Researcher: A binder for this site on the cyanobacterial co-chaperone DjlA N-terminal domain-containing protein has to cover hydrophobic side chains scattered among charged ones, while offering hydrogen bonds to an exposed loop backbone.

The target sequence is: MINYADLTDEQRQLYLKALIAVARVDGQLDEEETSFFMQIAEGVGIEAPLAQTYLADETGAPLDISGIPPMRNAAGALILRDLAAMAVVNSQLVEKEEELIFQIGKAMQFSAEEINEFIDWAFMGLQWQLKSASLLERYAQPSPQPSE

The starting design, a helical minibinder of 93 residues, is: SHYERIANPLKVLRREAEEEYAFLLSVEGNLADAPEADREQHASYLAQLESLIDQADALLADPDADTDRMQEVLRDVWAVLDDSNALVGRYLN

Predicted starting complex, target first:
Amino acid sequence: MINYADLTDEQRQLYLKALIAVARVDGQLDEEETSFFMQIAEGVGIEAPLAQTYLADETGAPLDISGIPPMRNAAGALILRDLAAMAVVNSQLVEKEEELIFQIGKAMQFSAEEINEFIDWAFMGLQWQLKSASLLERYAQPSPQPSE
Amino acid sequence: SHYERIANPLKVLRREAEEEYAFLLSVEGNLADAPEADREQHASYLAQLESLIDQADALLADPDADTDRMQEVLRDVWAVLDDSNALVGRYLN
């Protein structure tokens, strides 16, 4: 299975720039999007100071949609998967985030239907995780036996 | 469309809310000896779920519905599911 370690340096830059661009499309990153980005960066071995430069928009080069190569492959799928997961992480898919994800995915040569499949998966996945958390909350504190 | 991408998860979650409502009703007797505050909160969660289900149904019936409202209902249902399970979980045998 492909993961971030399998990406080229150029694909890694695209991955991180795209995540930040989607998260910032409406302005400032919210706390959940910031946390999600930092967890991705840590999991793939990016040093925290470098990840912070992406968050602070200090890289100096914004995402260039026209420079995105055709990538209808495993690398592009990984990018779309995590863009979709980022966009829904706070249970709110903003229309401008969605539009940017489609611009990025189409530049990589995915169809609208293929891109939509990632977004649908991300929403259902989030709800699946929230359901698990809700069920676990039901049993979070072992109750003493009720009096008869 | 953007509407459809929001409507589909709202339909699924509306079903979850209905299942939680039925569950909360099924365990009402488990709270018979609970403090009044807990019994009142249990009744409040039933009312909140009923209201949220009605709001979801109205939004899903309207193809021009405000998708920000639809997503607010999504978040509100999850909040009630979490809080209601935390309450009634203390009273399951």

Modeller: None of these binders has been made or assayed, so all structures and outcomes here are predictions.

Researcher: What happens when binder helix 3 takes Asp68 to Ser, Gln71 to Lys and Arg90 to Leu together?

Modeller: That mutant underperforms the start in silico. Originally, Gln71 lies against target Gln92 and Leu93 and hydrogen bonds to the Leu93 backbone, while Asp68 and Arg90 only graze target Gln92 and Ser143, respectively. The mutant has no reliable predicted pose. Losing the glutamine is a plausible cause, but the changes cannot be separated. The start remains the working design.

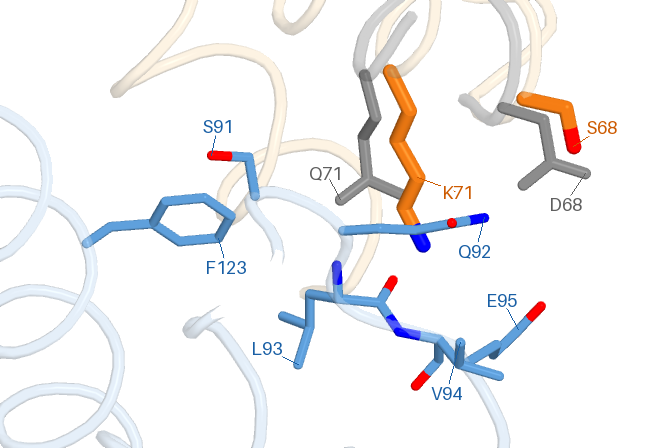
Gln71 to Lys and Asp68 to Ser are overlaid on the earlier pose near target Gln92 and Leu93, with old side chains gray, new ones orange and target residues blue. The close-ups each come from a single predicted structure, whose polar contacts are dashed; the description keeps to bonds found in a majority of the models.

Researcher: What about Trp78 to Tyr, also in helix 3?

Modeller: In silico it underperforms, so tryptophan stays. Trp78 rests against target Gln127, Leu130 and Lys131. The tyrosine mutant cannot be placed with confidence, but a smaller, more polar ring probably covers the leucine and the neighbouring side-chain carbons less well.

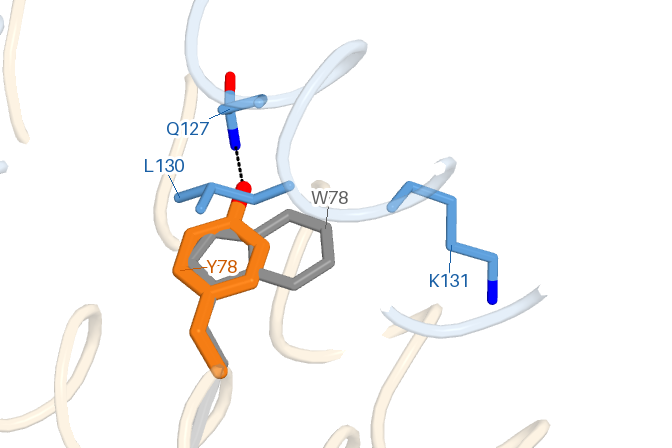
Trp78 to Tyr is shown with target Gln127, Leu130 and Lys131.

Researcher: And Pro9 to His, in binder helix 1?

Modeller: This mutant outperforms the working design in silico and replaces it. Pro9 touches target Phe123, and its backbone hydrogen bonds to target Gln127. Histidine keeps the Phe123 contact and hydrogen bonds to target Asp120 instead, so it may suit a spot where an aromatic ring adjoins an acid. Farther away, binder Arg90 and Tyr91 gain contact with target Pro144.

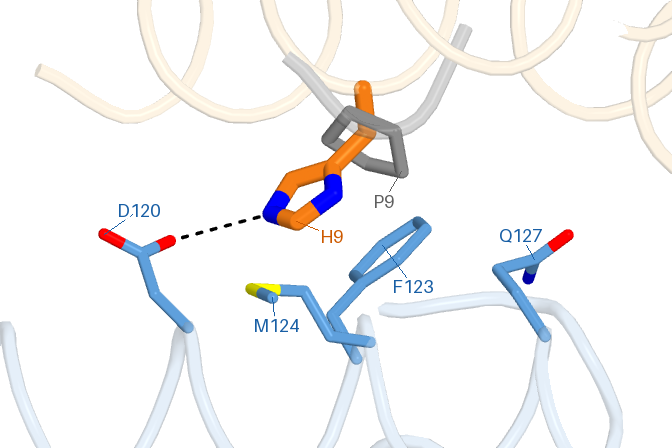
Pro9 to His appears beside target Asp120, Phe123, Met124 and Gln127.

Researcher: How does Glu20 to Phe fare, farther along that helix?

Modeller: It underperforms by a wide margin in silico and is dropped. Glu20 only brushes target Lys131 and Arg138 in the working design, although it forms a salt bridge with Arg138 in the start. No dependable pose emerges for the mutant. An acid may complement these positive residues even without close contact, which phenylalanine cannot do through charge.

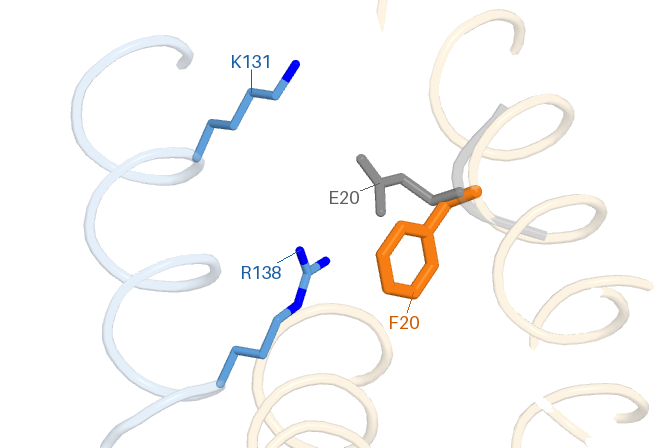
Glu20 to Phe is laid onto the earlier pose near target Lys131 and Arg138.

Researcher: What does His9 to Arg do?

Modeller: The mutant heavily underperforms in silico. Histidine bonds to target Asp120 and lies against Phe123, whereas arginine's placement is uncertain. A positive charge near that acid is apparently not enough, perhaps because the long, flexible chain fits poorly. His9 stays.

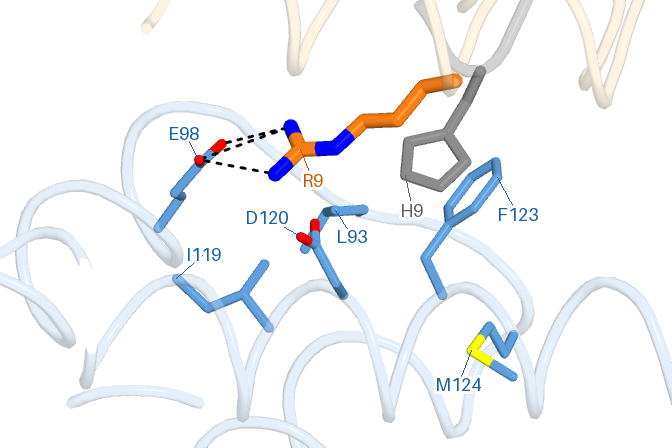
His9 to Arg is drawn with target Ile119, Asp120, Phe123 and Met124.

Researcher: What about Gln71 to Leu in helix 3?

Modeller: It underperforms severely in silico, and glutamine is retained. Leucine has no amide to bond to the target Leu93 backbone, and the packing against Gln92 and Leu93 dwindles to a faint touch on Leu93. Hydrogen bonds from binder Asp68 to target Gln92 and from binder Arg75 to the target Ser91 backbone also disappear. This suggests that Gln71 helps hold its whole neighbourhood against the target loop.

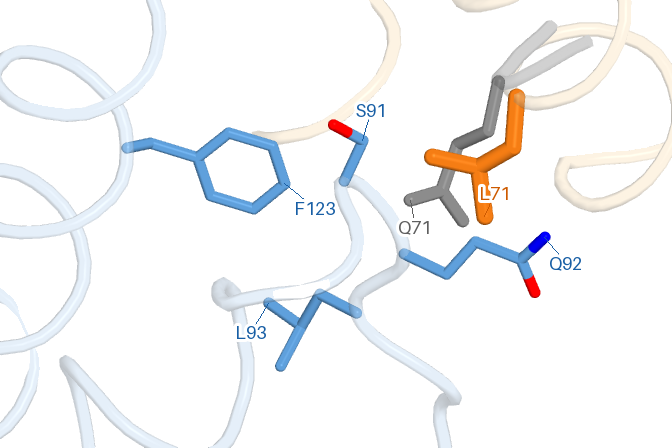
Gln71 to Leu is shown near target Ser91, Gln92, Leu93 and Phe123.

Researcher: And His9 to Lys?

Modeller: Lysine greatly underperforms histidine in silico and is not kept. There is no trustworthy pose to show what replaces the contacts with target Asp120 and Phe123. Together with arginine, it suggests that long cationic side chains do not suit this position.

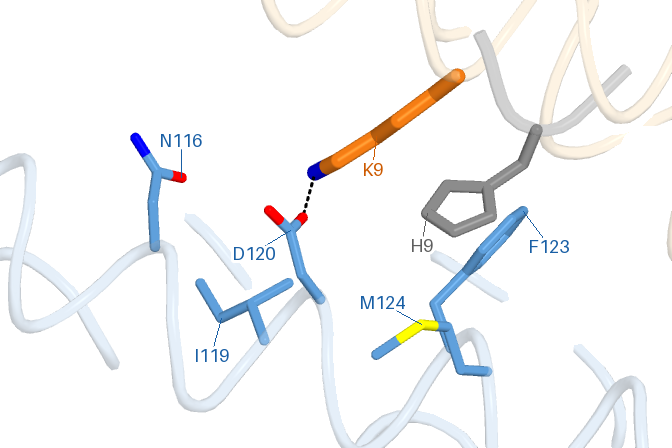
His9 to Lys appears with target Asn116, Ile119, Asp120 and Phe123.

Researcher: How does Arg75 to Gln in helix 3 compare?

Modeller: It underperforms in silico, so Arg75 remains. Both side chains touch target Ser91 and bond to its backbone, but only arginine also hydrogen bonds to target Gln92. Its longer reach and branched tip probably let it bridge these loop residues. Binder Asp82 also loses its bond to target Ser134, and new packing elsewhere, such as binder His9 on target Met124, does not appear to compensate.

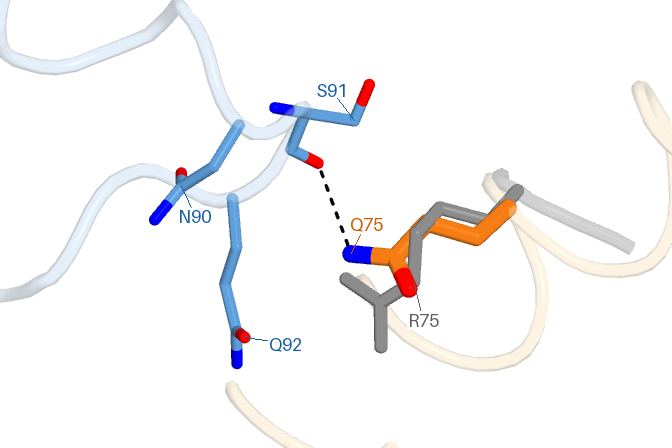
Arg75 to Gln is drawn beside target Asn90, Ser91 and Gln92.

Researcher: What about its neighbour, Leu74 to Met?

Modeller: Methionine outperforms leucine in silico and joins the working design. Both sit against target Phe123, so the contacts do not explain the gain. A flexible, sulfur-containing chain may simply settle better against the ring than a branched one.

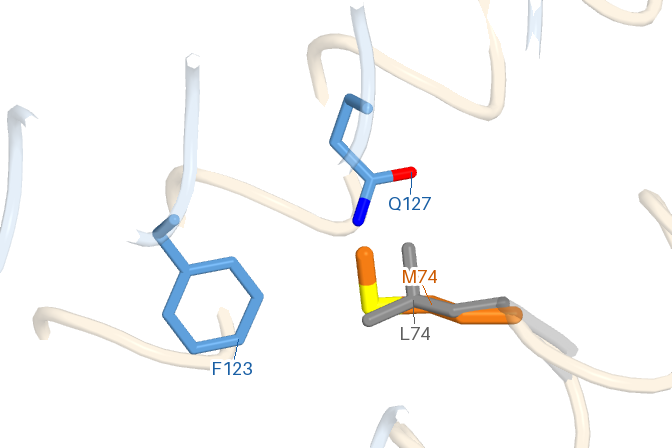
Leu74 to Met is shown with target Phe123 and Gln127.

Researcher: What comes of Arg5 to Leu, near the beginning of helix 1?

Modeller: This one underperforms in silico and is set aside. In the working design, Arg5 forms salt bridges with target Glu98 and Asp120, hydrogen bonds to Asn116 and touches Ile119. Leucine offers only hydrophobic contact with target Ile119 and Phe123. Although binder His9 and Leu13 gain contacts with target Gln127, leaving those polar groups without this partner probably costs more.

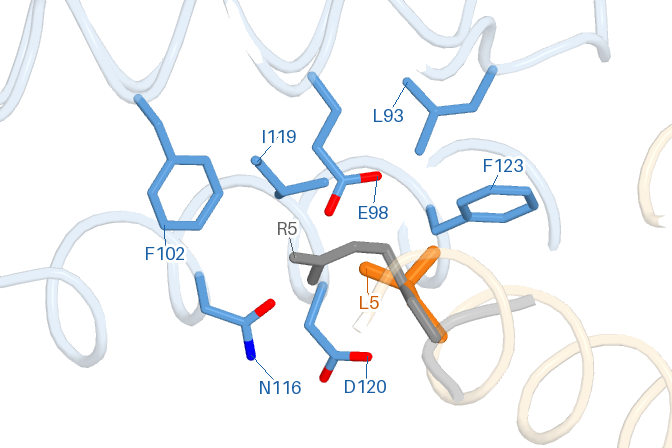
Arg5 to Leu appears among target Glu98, Asn116, Ile119, Asp120 and Phe123.

Researcher: And a charge reversal in helix 3, Asp82 to Lys?

Modeller: It roughly ties with the working design in silico and is not adopted. Aspartate touches and hydrogen bonds to target Ser134, while lysine lies against target Glu137 without a salt bridge. Binder Trp78 also trades packing on target Ser134 for Gln127. These exchanges seem to balance.

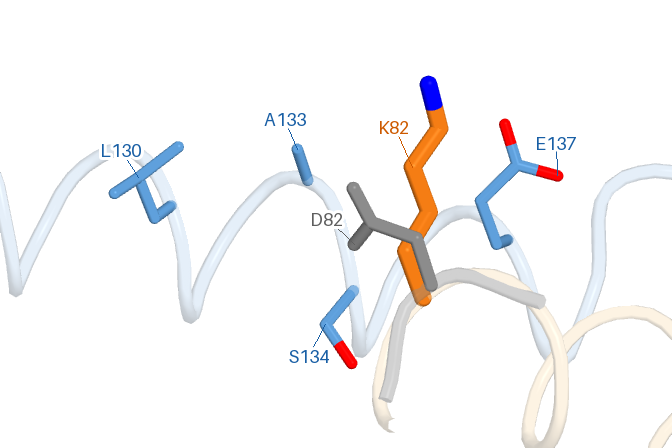
Asp82 to Lys is drawn with target Leu130, Ala133, Ser134 and Glu137.

Researcher: What if His9 to Pro and Leu13 to Ala, both in helix 1, come together with Asp82 to Lys?

Modeller: The combination outperforms the working design in silico, and all three changes carry forward. Pro9 gives up the bond to target Asp120, keeps Phe123 and regains the backbone bond to Gln127. Ala13, like leucine, hardly reaches target Gln127, and Lys82 again exchanges target Ser134 for Glu137. Binder Val12 and Trp78 gain packing on Gln127, and binder Arg5 meets target Phe102 but loses its Asp120 salt bridge. Binder Met74 loses contact with Phe123.

Smaller side chains may let helix 1 sit differently. Lys82 alone is neutral, but the effects of the other two are not isolated, so no single change gets the credit.

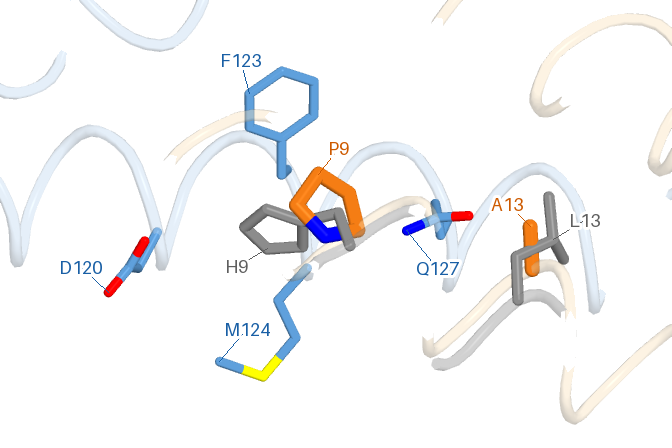
His9 to Pro and Leu13 to Ala are shown near target Asp120, Phe123, Met124 and Gln127.

Researcher: How does Asn85 to His in helix 3 do?

Modeller: Histidine underperforms in silico, leaving asparagine in place. Both hydrogen bond to target Ser134 and Arg138, but asparagine also bonds to the Ser134 backbone. Histidine loses that bond while adding packing against target Ser134 and Leu135. The compact amide's geometry may matter more than the extra surface.

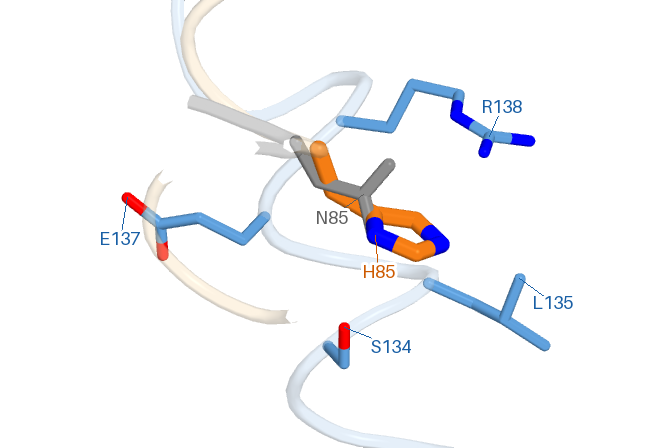
Asn85 to His appears beside target Ser134, Leu135, Glu137 and Arg138.

Researcher: What about Arg5 to Lys?

Modeller: The two perform about equally in silico, and arginine stays. Arg5 now pairs with target Glu98, bonds to Asn116 and touches Phe102 and Ile119. Lysine lies along target Glu98, Asn116 and Ile119 and makes its salt bridge with Asp120. One acidic partner seems able to stand in for the other.

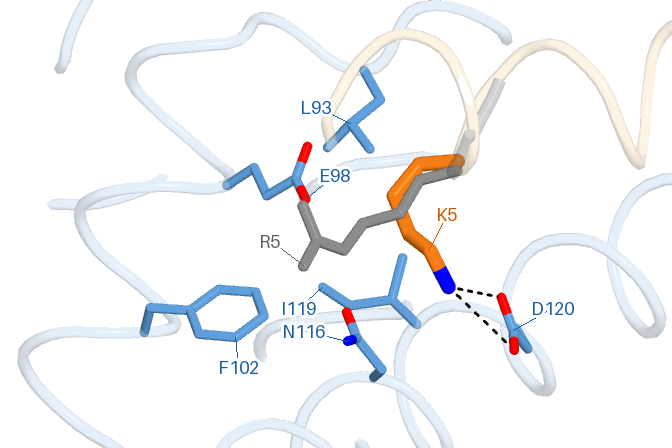
Arg5 to Lys is drawn among target Glu98, Phe102, Asn116, Ile119 and Asp120.

Researcher: And Arg5 to Thr?

Modeller: In silico, this mutant outperforms the working design and takes its place. Threonine gives up the salt bridge and the contacts with target Phe102 and Ile119, but hydrogen bonds to both Glu98 and Asn116. Binder His2 loses packing on Glu98 and gains a bond to the target Leu93 backbone. Taken with leucine and lysine, this suggests that the position needs polarity rather than charge, and that a short hydroxyl side chain fits well.

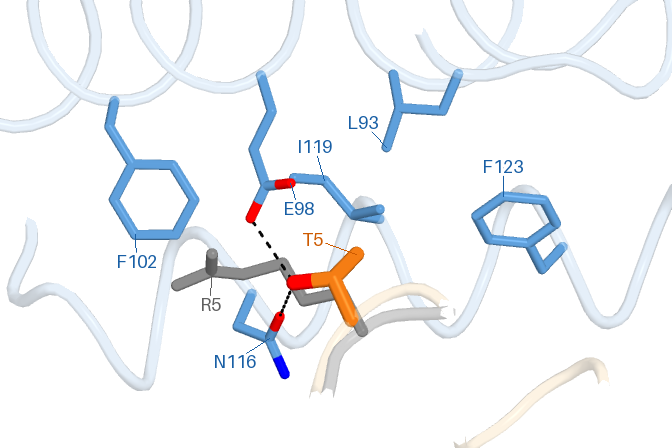
Arg5 to Thr is shown with target Leu93, Glu98, Phe102 and Asn116.

Researcher: What happens with Pro9 to Tyr, Gln71 to Tyr and Arg75 to Leu together?

Modeller: That mutant underperforms sharply in silico, and none of it is kept. Tyr9 touches target Phe123 and bonds to Asp120 in place of Gln127. Tyr71 reaches more widely than glutamine, bonding to the backbone of target Ser91, Gln92 and Leu93. Leu75, however, loses arginine's bonds to Ser91 and Gln92 and scarcely meets the loop. Binder His2 also loses its Leu93 bond, and binder Ile6 its Phe123 contact. The bulky rings may displace helix 1, but the blame cannot be assigned to one change.

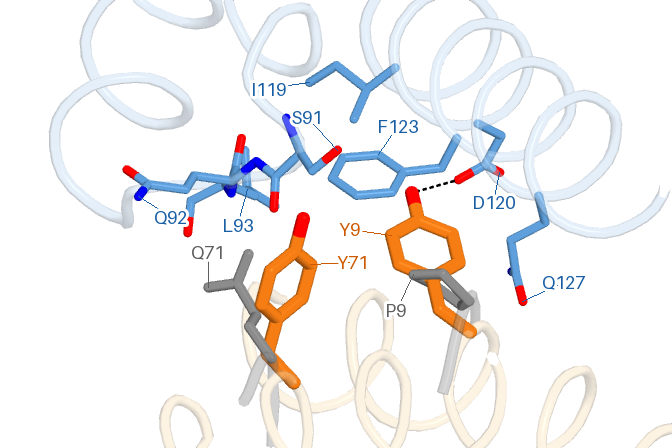
Gln71 to Tyr and Pro9 to Tyr appear with target Ser91, Gln92, Leu93, Asp120 and Phe123.

Researcher: How about Phe23 to Tyr in helix 1?

Modeller: It comes out about level in silico, so phenylalanine remains. Either ring rests against target Arg138, and the added hydroxyl finds no hydrogen-bond partner on the target, which may be why it matters so little.

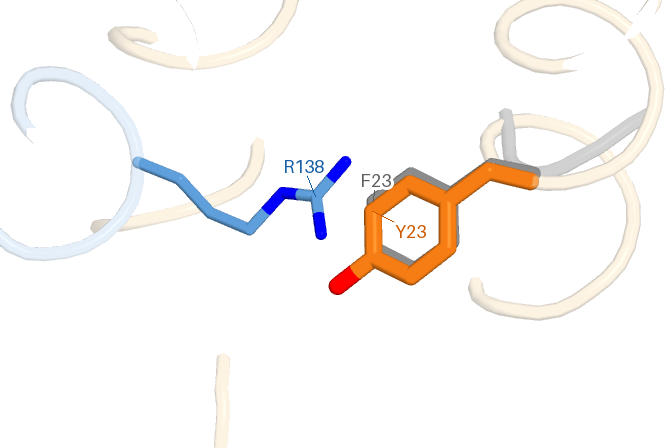
Phe23 to Tyr is drawn beside target Arg138.

Researcher: And Pro9 to Phe?

Modeller: Phenylalanine underperforms proline in silico and is dropped. It preserves the contact with target Phe123 and the backbone bond to Gln127, and adds packing on Asp120, Met124 and Gln127. Yet binder Thr5 loses its hold on target Glu98, and binder His2 loses its bond to the Leu93 backbone. The larger ring may gain local contact by levering the beginning of the helix away.

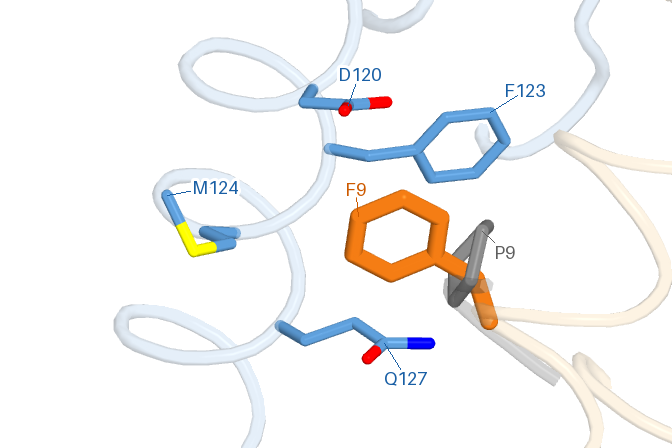
Pro9 to Phe is shown with target Asp120, Phe123, Met124 and Gln127.

Researcher: Which design is best overall?

Modeller: The one carrying Arg5 to Thr, Leu13 to Ala, Leu74 to Met and Asp82 to Lys. It far outperforms the start in silico, and its interface is predicted with confidence.

Its sequence is: SHYETIANPLKVARREAEEEYAFLLSVEGNLADAPEADREQHASYLAQLESLIDQADALLADPDADTDRMQEVMRDVWAVLKDSNALVGRYLN

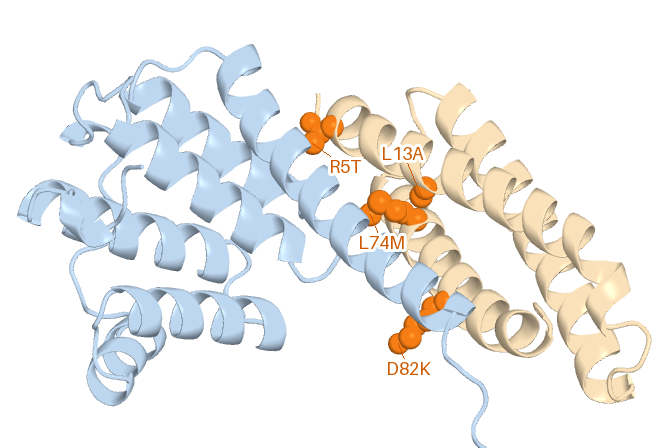
The whole final complex has the target in pale blue and the binder in pale orange, with side chains that differ from the start as orange spheres.

Researcher: What does this target want from a binder?

Modeller: The predictions favor hydrogen-bonding partners for the target's Ser91 to Leu93 loop, supplied by binder His2, Gln71 and Arg75, and a short polar residue at binder position 5 for target Glu98 and Asn116. In the middle, they favor binder Ile6, Pro9 and Met74 around target Phe123, and the broad ring of binder Trp78 across target Gln127, Leu130 and Lys131. Around target Arg138, they favor an acid at binder position 20, an aromatic ring at 23 and asparagine at 85. Binder position 82 tolerates either charge, and position 9 takes proline or histidine, depending on the accompanying changes.

The predictions argue against long cations or phenylalanine at binder position 9, a smaller ring at 78, and hydrophobic replacements at 5, 20 or 71. Added packing tends not to improve predicted binding when it costs hydrogen bonds to the target's backbone.